The target was a bacterial 3-keto-disaccharide hydrolase domain-containing protein.

Target sequence: MKLVPLVLFACGAAAFSADPGFVTLFDGKTLNGWKLVGGHGPGYVVKDGILECPADGGGNLYTEKEYANFVFRYEYRLSPGGNNGVGIRAPLEGDAAYKGMEIQILDDTDARYKGKIRSEQHTGSIYDVFPARTGYQKPAGEWNEGEITAKGSHIQVKLNGVIITHADLNDVHEEKVLARHPGLRRSSGHIGFLGHGTLVEFRNIRVKPLP

Starting minibinder sequence: DDDDEEEDRAFMEMFQRLLQEAREEVGDDDDDGYVLAMAVRDRFYMLMNDPSFRRRHPDLSKDSMEKRLRAALRELQ

Structure prediction before any mutation:
Amino acid sequence: MKLVPLVLFACGAAAFSADPGFVTLFDGKTLNGWKLVGGHGPGYVVKDGILECPADGGGNLYTEKEYANFVFRYEYRLSPGGNNGVGIRAPLEGDAAYKGMEIQILDDTDARYKGKIRSEQHTGSIYDVFPARTGYQKPAGEWNEGEITAKGSHIQVKLNGVIITHADLNDVHEEKVLARHPGLRRSSGHIGFLGHGTLVEFRNIRVKPLP
Amino acid sequence: DDDDEEEDRAFMEMFQRLLQEAREEVGDDDDDGYVLAMAVRDRFYMLMNDPSFRRRHPDLSKDSMEKRLRAALRELQ
Repeated sequence: MKLVPLVLFACGAAAFSADPGFVTLFDGKTLNGWKLVGGHGPGYVVKDGILECPADGGGNLYTEKEYANFVFRYEYRLSPGGNNGVGIRAPLEGDAAYKGMEIQILDDTDARYKGKIRSEQHTGSIYDVFPARTGYQKPAGEWNEGEITAKGSHIQVKLNGVIITHADLNDVHEEKVLARHPGLRRSSGHIGFLGHGTLVEFRNIRVKPLP
Repeated sequence: DDDDEEEDRAFMEMFQRLLQEAREEVGDDDDDGYVLAMAVRDRFYMLMNDPSFRRRHPDLSKDSMEKRLRAALRELQ
């Protein structure tokens, strides 16, 4: 009673290093390769293969390495009303939304935000700079798949397979926006998660450096 | 230390003004302070990058005020 034929397409699972040129940034166990800036409480914690920004912790969790051009892939899960973000081309100090760029992560259909925020504050926006298309984020408690491409002046965000942001930073001409966002002129920096006092979880975090 | 105390007072005066303006913008229905905190942060950067404000306050350190802002916004939420 023992010969269940095991159809081993599982060997094809190793071909799921199928993100060619991607480097795993989160090993599911440690924060090796990350630097916590402005952390408090437990900071960020690792729990059952998940990277968690707890409500009583947080801070900015940056890659130790800097990146210029890249594709960054991640998955995130929001608590109700959750708020975080992906800093890109960021220095370690200061607010990444302004001194680098922030790709917003927000439970923006929650009653605390709906109808109360500007178009460039929704998930996937280049915060305060360029609005994302809305309607593609899954409800709080469900996993979303994010992808950020930064190549020269071009910033693209995919959410759940849909391009929701496609910006050429050279098209930003409004002088007040440019003055407020010196980070738009950066060509490189750290990638990180930006804690804002709510529970947000991450997994499957990887980067592909681009030429 | 006297410089830190002067900066604390300058920050608190700025923060109270920004907070008042942000509350007028977002209203009373922000139960958890998240939209209010976003509005305060945005107003801070509008002010700190305003050339006229920078000319009037050349000694206010942007980096020092940013650190104070992060702490204050955390308490707001």

All structures and effects described here came from computational prediction, and no binding was measured.

## Variant 1: D29N/D42E/E66A

In the binder, loop residue Asp29 made a backbone hydrogen bond to target Lys116, and Glu66 in helix 4 paired with target Lys99. Asp42 in helix 2 hydrogen-bonded to the target's Tyr98, Gln121 and Tyr127 and formed a salt bridge with its Arg118.

D29N/D42E/E66A was predicted to reduce binding sharply, and no reliable pose emerged. The longer glutamate may have disturbed the network at position 42, although the three effects could not be separated.

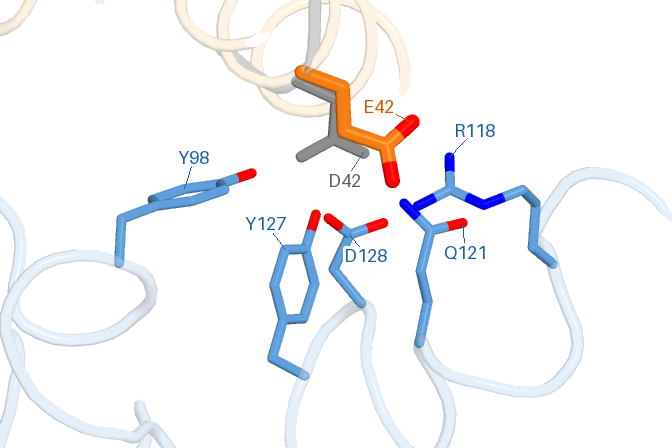
D42E overlaid on the earlier pose near target Tyr98, Arg118, Gln121 and Tyr127, with the old side chain gray, the new one orange and target residues blue. In every panel, a dashed line is a polar contact in that particular model; the text goes by what most predictions agree on, which may be fewer bonds.

## Variant 2: N49D

Binder Asn49, in helix 2, rested against target Ala179 and Arg180. The modelled interface with N49D was worse than that of the incumbent, the best design so far.

Aspartate kept both contacts, so they did not explain the loss. A nearby arginine did not guarantee a salt bridge.

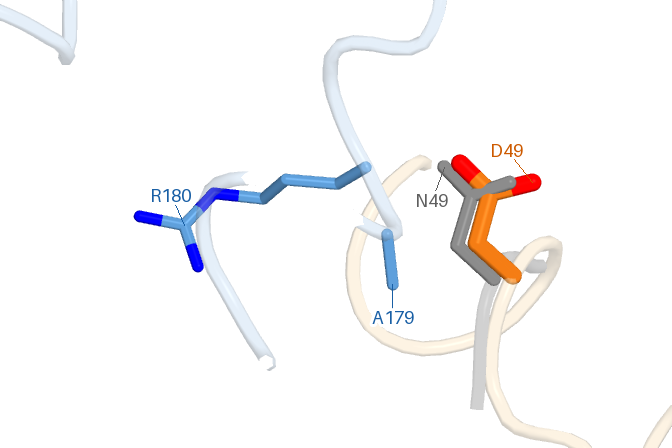
N49D beside target Ala179 and Arg180.

## Variant 3: E66Q

E66Q removed the charge with which binder Glu66 paired with target Lys99. The variant was predicted to bind about as strongly as the incumbent, which stayed in place.

Glutamine only grazed target Gly94 and Asp95. The salt bridge apparently added little here, perhaps because binder Asp63 also paired with Lys99.

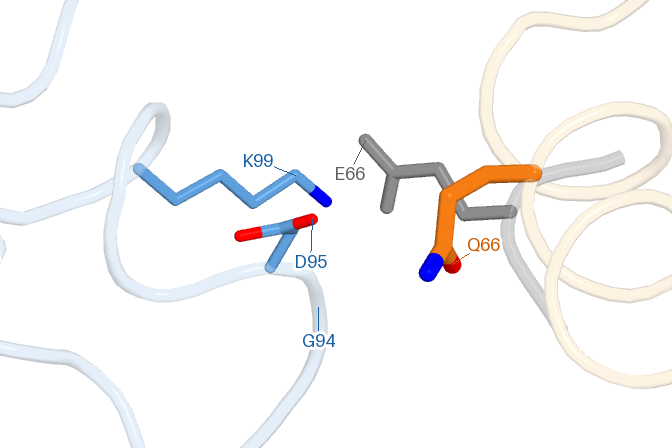
E66Q with target Gly94, Asp95 and Lys99.

## Variant 4: V35Y

Binder Val35, in helix 2, nestled against target Tyr113, Lys116 and Ile117. Introducing V35Y gave far looser predicted binding.

The model could not place the binder with confidence. An aromatic ring was probably too bulky for this spot.

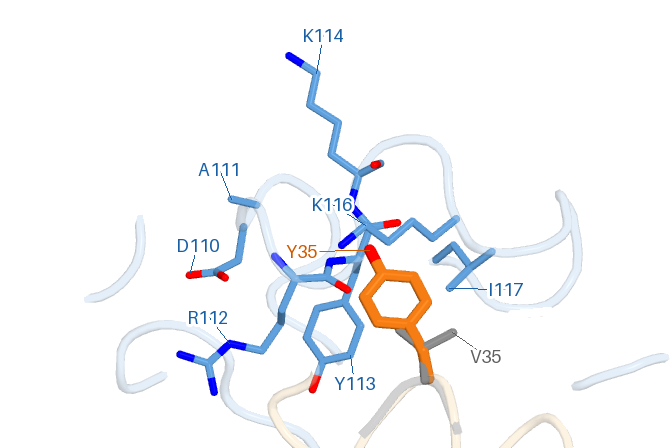
V35Y overlaid on the earlier pose near target Tyr113, Lys116 and Ile117.

## Variant 5: D29N/M38Y/E66I

Binder Met38, in helix 2, lay against target Tyr113 and Gln121, while Asp29 and Glu66 engaged the target's Lys116 and Lys99. The prediction for D29N/M38Y/E66I was a large drop in binding.

No dependable pose was found. A rigid ring may not fit where flexible methionine did, but the other substitutions could also have contributed.

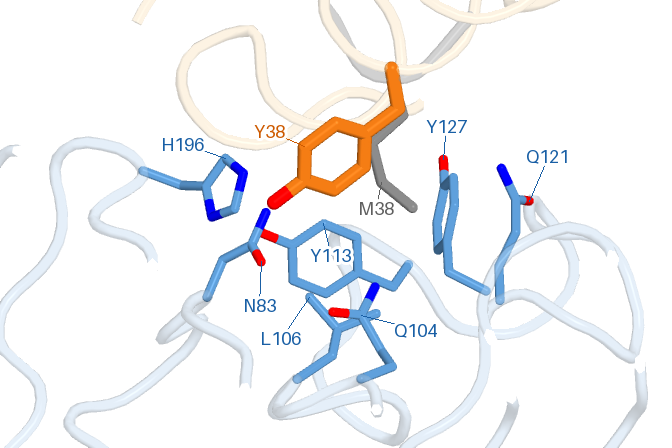
M38Y overlaid on the earlier pose near target Leu106, Tyr113, Gln121 and Tyr127.

## Variant 6: V35A/R41I/R74K

Binder Arg41, in helix 2, formed salt bridges with target Asp95 and Glu102 and leaned on target Tyr98 and Tyr127. Binder Val35 sat by target Tyr113, and Arg74 in helix 4 touched target His40.

The V35A/R41I/R74K interface was computed to be far worse than the incumbent's, with no credible pose. Isoleucine cannot pair with acids, making R41I a plausible but unisolated cause.

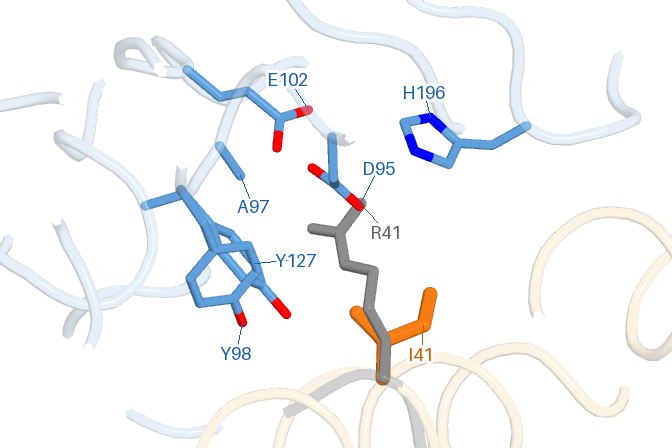
R41I overlaid on the earlier pose near target Asp95, Tyr98, Glu102 and Tyr127.

## Variant 7: Y45N

Binder Tyr45, in helix 2, packed against target Asp95 and Tyr98. The Y45N variant was predicted to bind more strongly and became the incumbent.

Asparagine still touched Tyr98 and added a hydrogen bond to Asp95, although binder Arg41 lost its contact with Tyr98. A compact polar side chain seemed to suit this acidic spot better than a large ring.

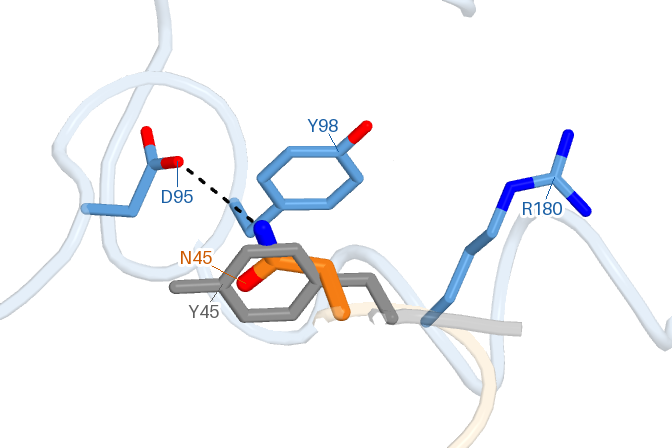
Y45N with target Asp95, Tyr98 and Arg180.

## Variant 8: R41N

Binder Arg41 still bridged target Asp95 and Glu102. With R41N, the model showed much looser binding.

Asparagine kept only a hydrogen bond to Asp95, and a new contact between binder Met38 and target Tyr127 did not compensate. Engaging both acids probably required arginine's reach and positive charge.

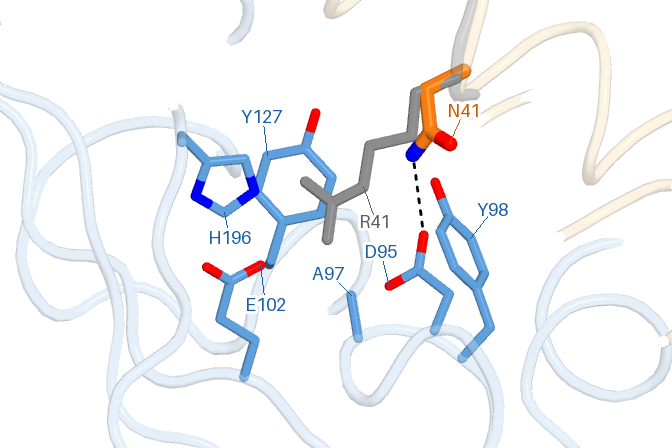
R41N with target Asp95, Tyr98, Glu102 and Tyr127.

## Variant 9: Y34Q/V35L

In binder helix 2, Tyr34 lay against target Arg112, Tyr113 and Thr198, and Val35 against target Tyr113 and Lys116. Y34Q/V35L was predicted to enhance binding greatly, and both substitutions were carried forward.

Gln34 hydrogen-bonded to target Asn83 and the backbone of target His196 while still touching Tyr113 and Thr198. Leu35 rested on Lys116, and binder Asn45 lost its bond to target Asp95. The glutamine's new bonds offered a likely explanation, but neither substitution was tested alone.

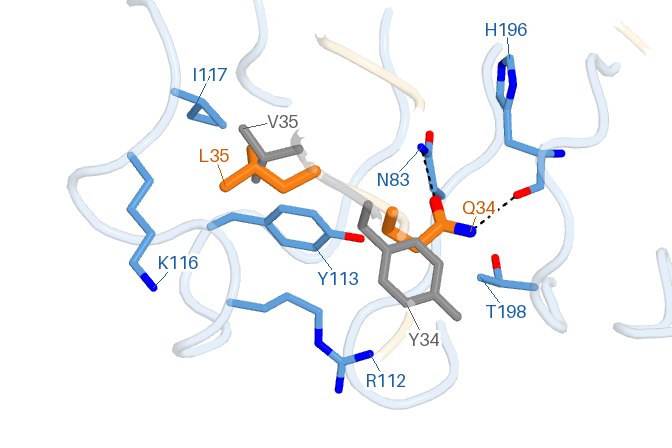
Y34Q/V35L with target Asn83, Tyr113, Lys116, His196 and Thr198.

## Variant 10: R9E

Binder Arg9, in helix 1, had no lasting contact with the target. The predicted interface with R9E was about equal to the incumbent's, and the substitution was not kept.

Glutamate made no steady contact either, which probably explained why reversing the charge mattered so little.

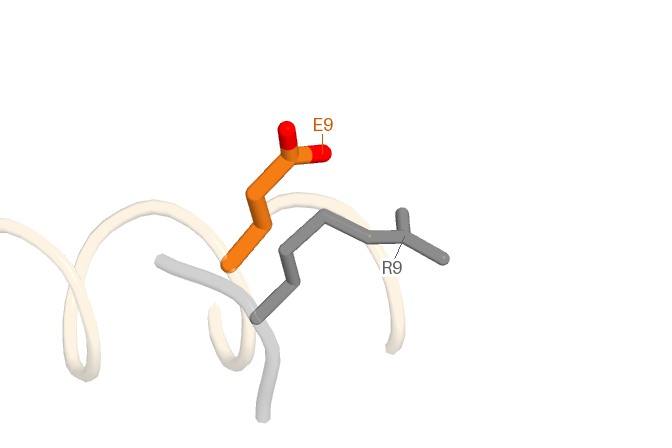
R9E, with no target residue near enough to draw.

## Variant 11: D42V/E66M/Q77R

Binder Asp42 held its polar network around target Arg118, Glu66 paired with target Lys99, and terminal Gln77 hydrogen-bonded to the backbone of target His196. The D42V/E66M/Q77R variant was expected to bind far less strongly than the incumbent.

Its pose was unresolved. Valine could supply none of aspartate's side-chain bonds, a likely cost, though it was only one of three changes.

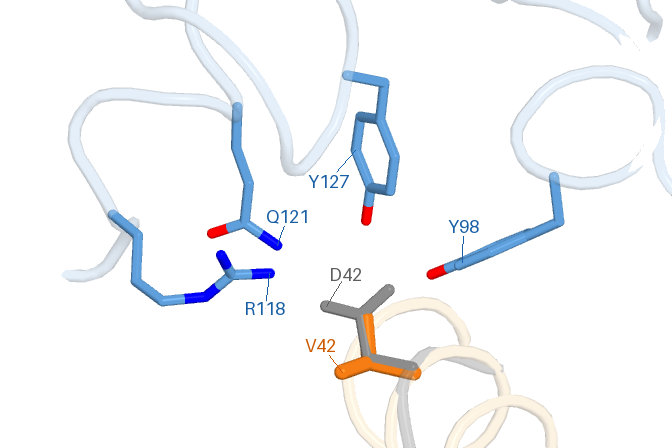
D42V overlaid on the earlier pose near target Tyr98, Arg118, Gln121 and Tyr127.

## Variant 12: D31P/N49A/R70L

Binder Asp31, in a loop, made no steady target contact. Binder Asn49 touched target Arg180, and Arg70 in helix 4 brushed target Gly38 and Gly94. Introducing D31P/N49A/R70L gave tighter predicted binding, and this variant became the incumbent.

Ala49 fitted against target Ala179 and Arg180, Leu70 settled on target Gly94 and Asp95, and binder Glu66 gained a hydrogen bond to the Asp95 backbone. Pro31 made no steady contact but may have stiffened its loop. Closer packing plausibly helped, although no single substitution could be credited.

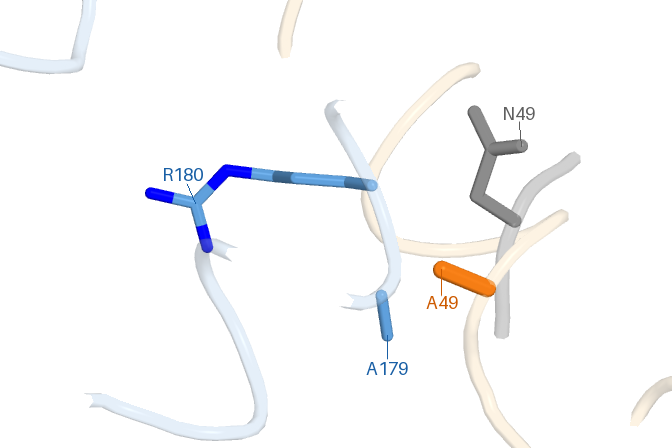
N49A beside target Ala179 and Arg180.

## Variant 13: E66N/R74H/Q77H

Binder Glu66 now engaged target Gly94, Asp95 and Lys99, while Arg74 touched target His40 and Gln77 bonded to target His196. E66N/R74H/Q77H was predicted to reduce binding and was dropped.

His74 hydrogen-bonded to His40, and His77 to the backbone of target Gly197. However, Asn66 made only glancing contacts, and binder Asp63 also lost its salt bridge. Leaving Lys99 without either partner may have outweighed the new bonds.

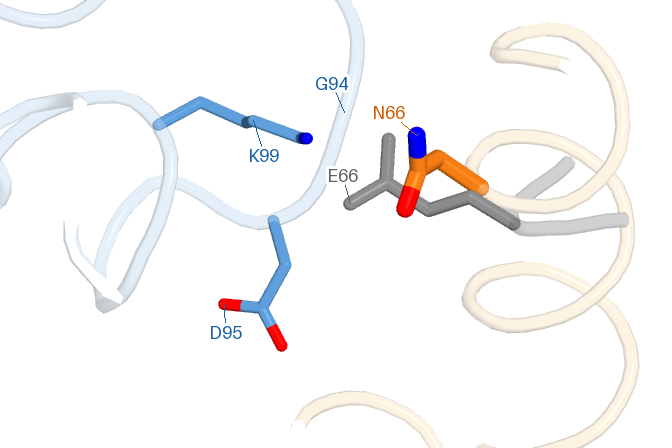
E66N with target Gly94, Asp95 and Lys99.

## Variant 14: D42N/E66I

Binder Asp42 bonded to target Tyr98, Arg118, Gln121 and Tyr127 but lay near the like charge of target Asp128. Binder Glu66 paired with target Lys99. The computed interface for D42N/E66I was worse than the incumbent's.

Asn42 hydrogen-bonded to Asp128 but gave up the original network, and Ile66 touched target Gly94 and Asp95 without a salt bridge. Relieving the repulsion apparently did not repay the bonds lost at the two positions.

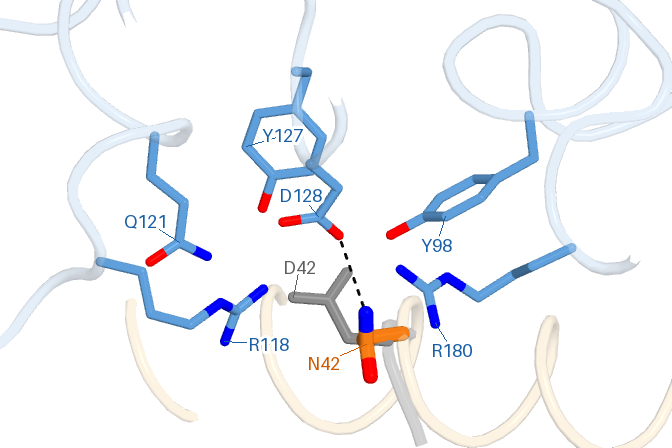
D42N with target Tyr98, Arg118, Gln121, Tyr127 and Asp128.

## Variant 15: R41I

Binder Arg41 paired with target Asp95 and Glu102 and packed against target Tyr98 and Tyr127. With R41I alone, the variant was predicted to bind far less strongly.

Isoleucine scarcely reached Asp95 and Tyr98, and the binder shifted, losing contacts at Met38, Leu70 and Gln77. Together with R41N, this suggested that the arginine anchored the interface.

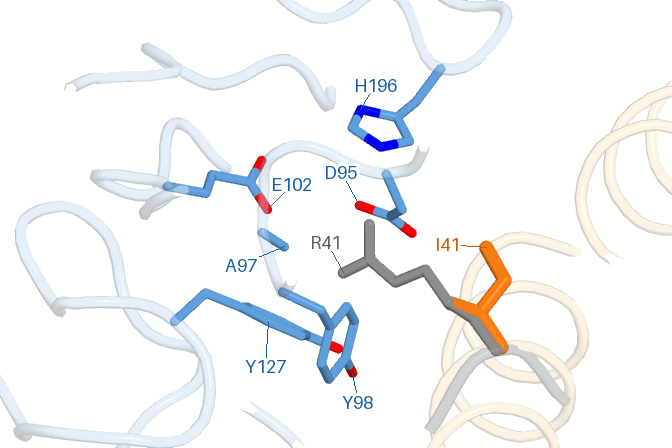
R41I with target Asp95, Tyr98, Glu102 and Tyr127.

## Variant 16: D63T/E66D/R74Y

In binder helix 4, Asp63 and Glu66 both paired with target Lys99, and Arg74 lay on target His40. Introducing D63T/E66D/R74Y loosened binding in the model.

Tyr74 kept the His40 contact and hydrogen-bonded to the backbone at target Gly59 and Gly195. Neither Thr63 nor the shorter Asp66 paired with Lys99, however. As in variant 13, losing both salt bridges may have cost more than the new bonds supplied.

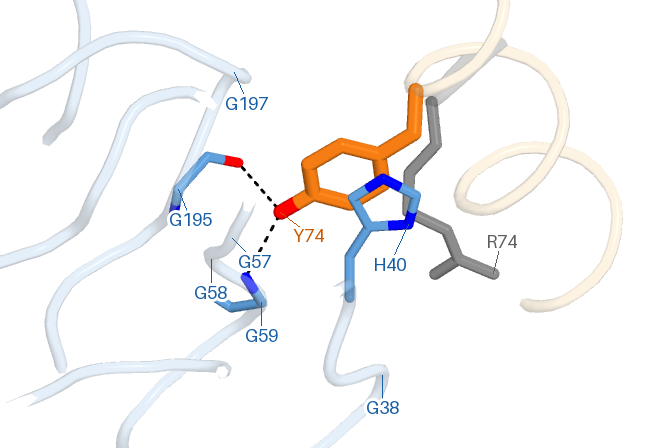
R74Y with target His40, Gly59 and Gly195.

## Variant 17: L35K/A49S/E66Y

Binder Leu35 contacted target Tyr113 and Lys116, Ala49 met target Ala179 and Arg180, and Glu66 engaged target Gly94, Asp95 and Lys99. L35K/A49S/E66Y was predicted to weaken binding severely.

No trustworthy pose resulted. Lys35 might have been repelled by Lys116, or Tyr66 might have crowded its site, but the cause remained uncertain.

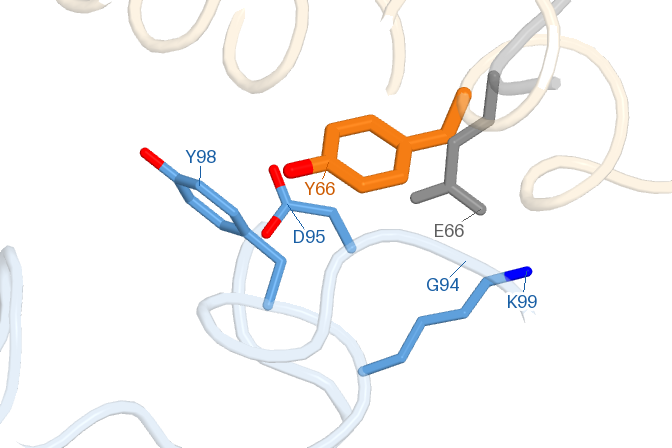
E66Y overlaid on the earlier pose near target Gly94, Asp95, Tyr98 and Lys99.

## The design and its target

The best design was variant 12, carrying D31P/Y34Q/V35L/Y45N/N49A/R70L. Its interface was confidently modelled, and its predicted binding was far better than that of the starting design.

Final sequence: DDDDEEEDRAFMEMFQRLLQEAREEVGDDDPDGQLLAMAVRDRFNMLMADPSFRRRHPDLSKDSMEKRLLAALRELQ

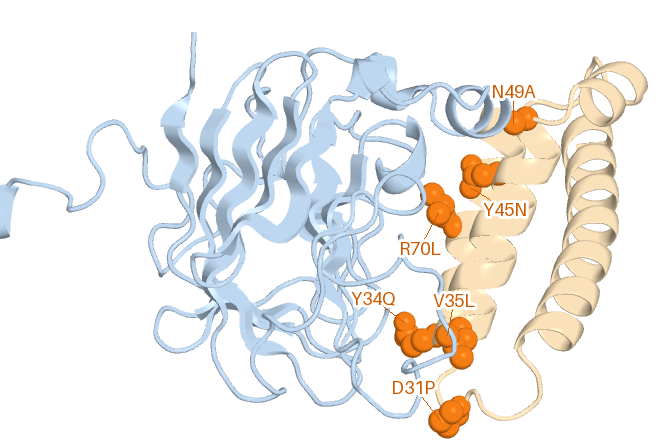
The final complex, with the target pale blue, the binder pale orange and side chains that differ from the start as orange spheres.

The predictions favored a charged center on binder helix 2. The clearest case was arginine at 41, spanning target Asp95 and Glu102. Aspartate at 42, facing target Tyr98, Arg118, Gln121 and Tyr127, also appeared important, although it was never changed alone.

Around this center, the model preferred asparagine to tyrosine at binder position 45. It also favored, as groups, glutamine at 34 with leucine at 35, and alanine at 49 with leucine at 70 and proline at 31. Binder Met38 remained against target Leu106 and Tyr113, and keeping at least one acid at binder position 63 or 66 paired with target Lys99 seemed useful.

The predictions argued against a short, uncharged side chain at binder position 41, tyrosine at 35 and aspartate at 49, and more tentatively against replacing Asp42 or trading both salt bridges to target Lys99 for hydrogen bonds elsewhere.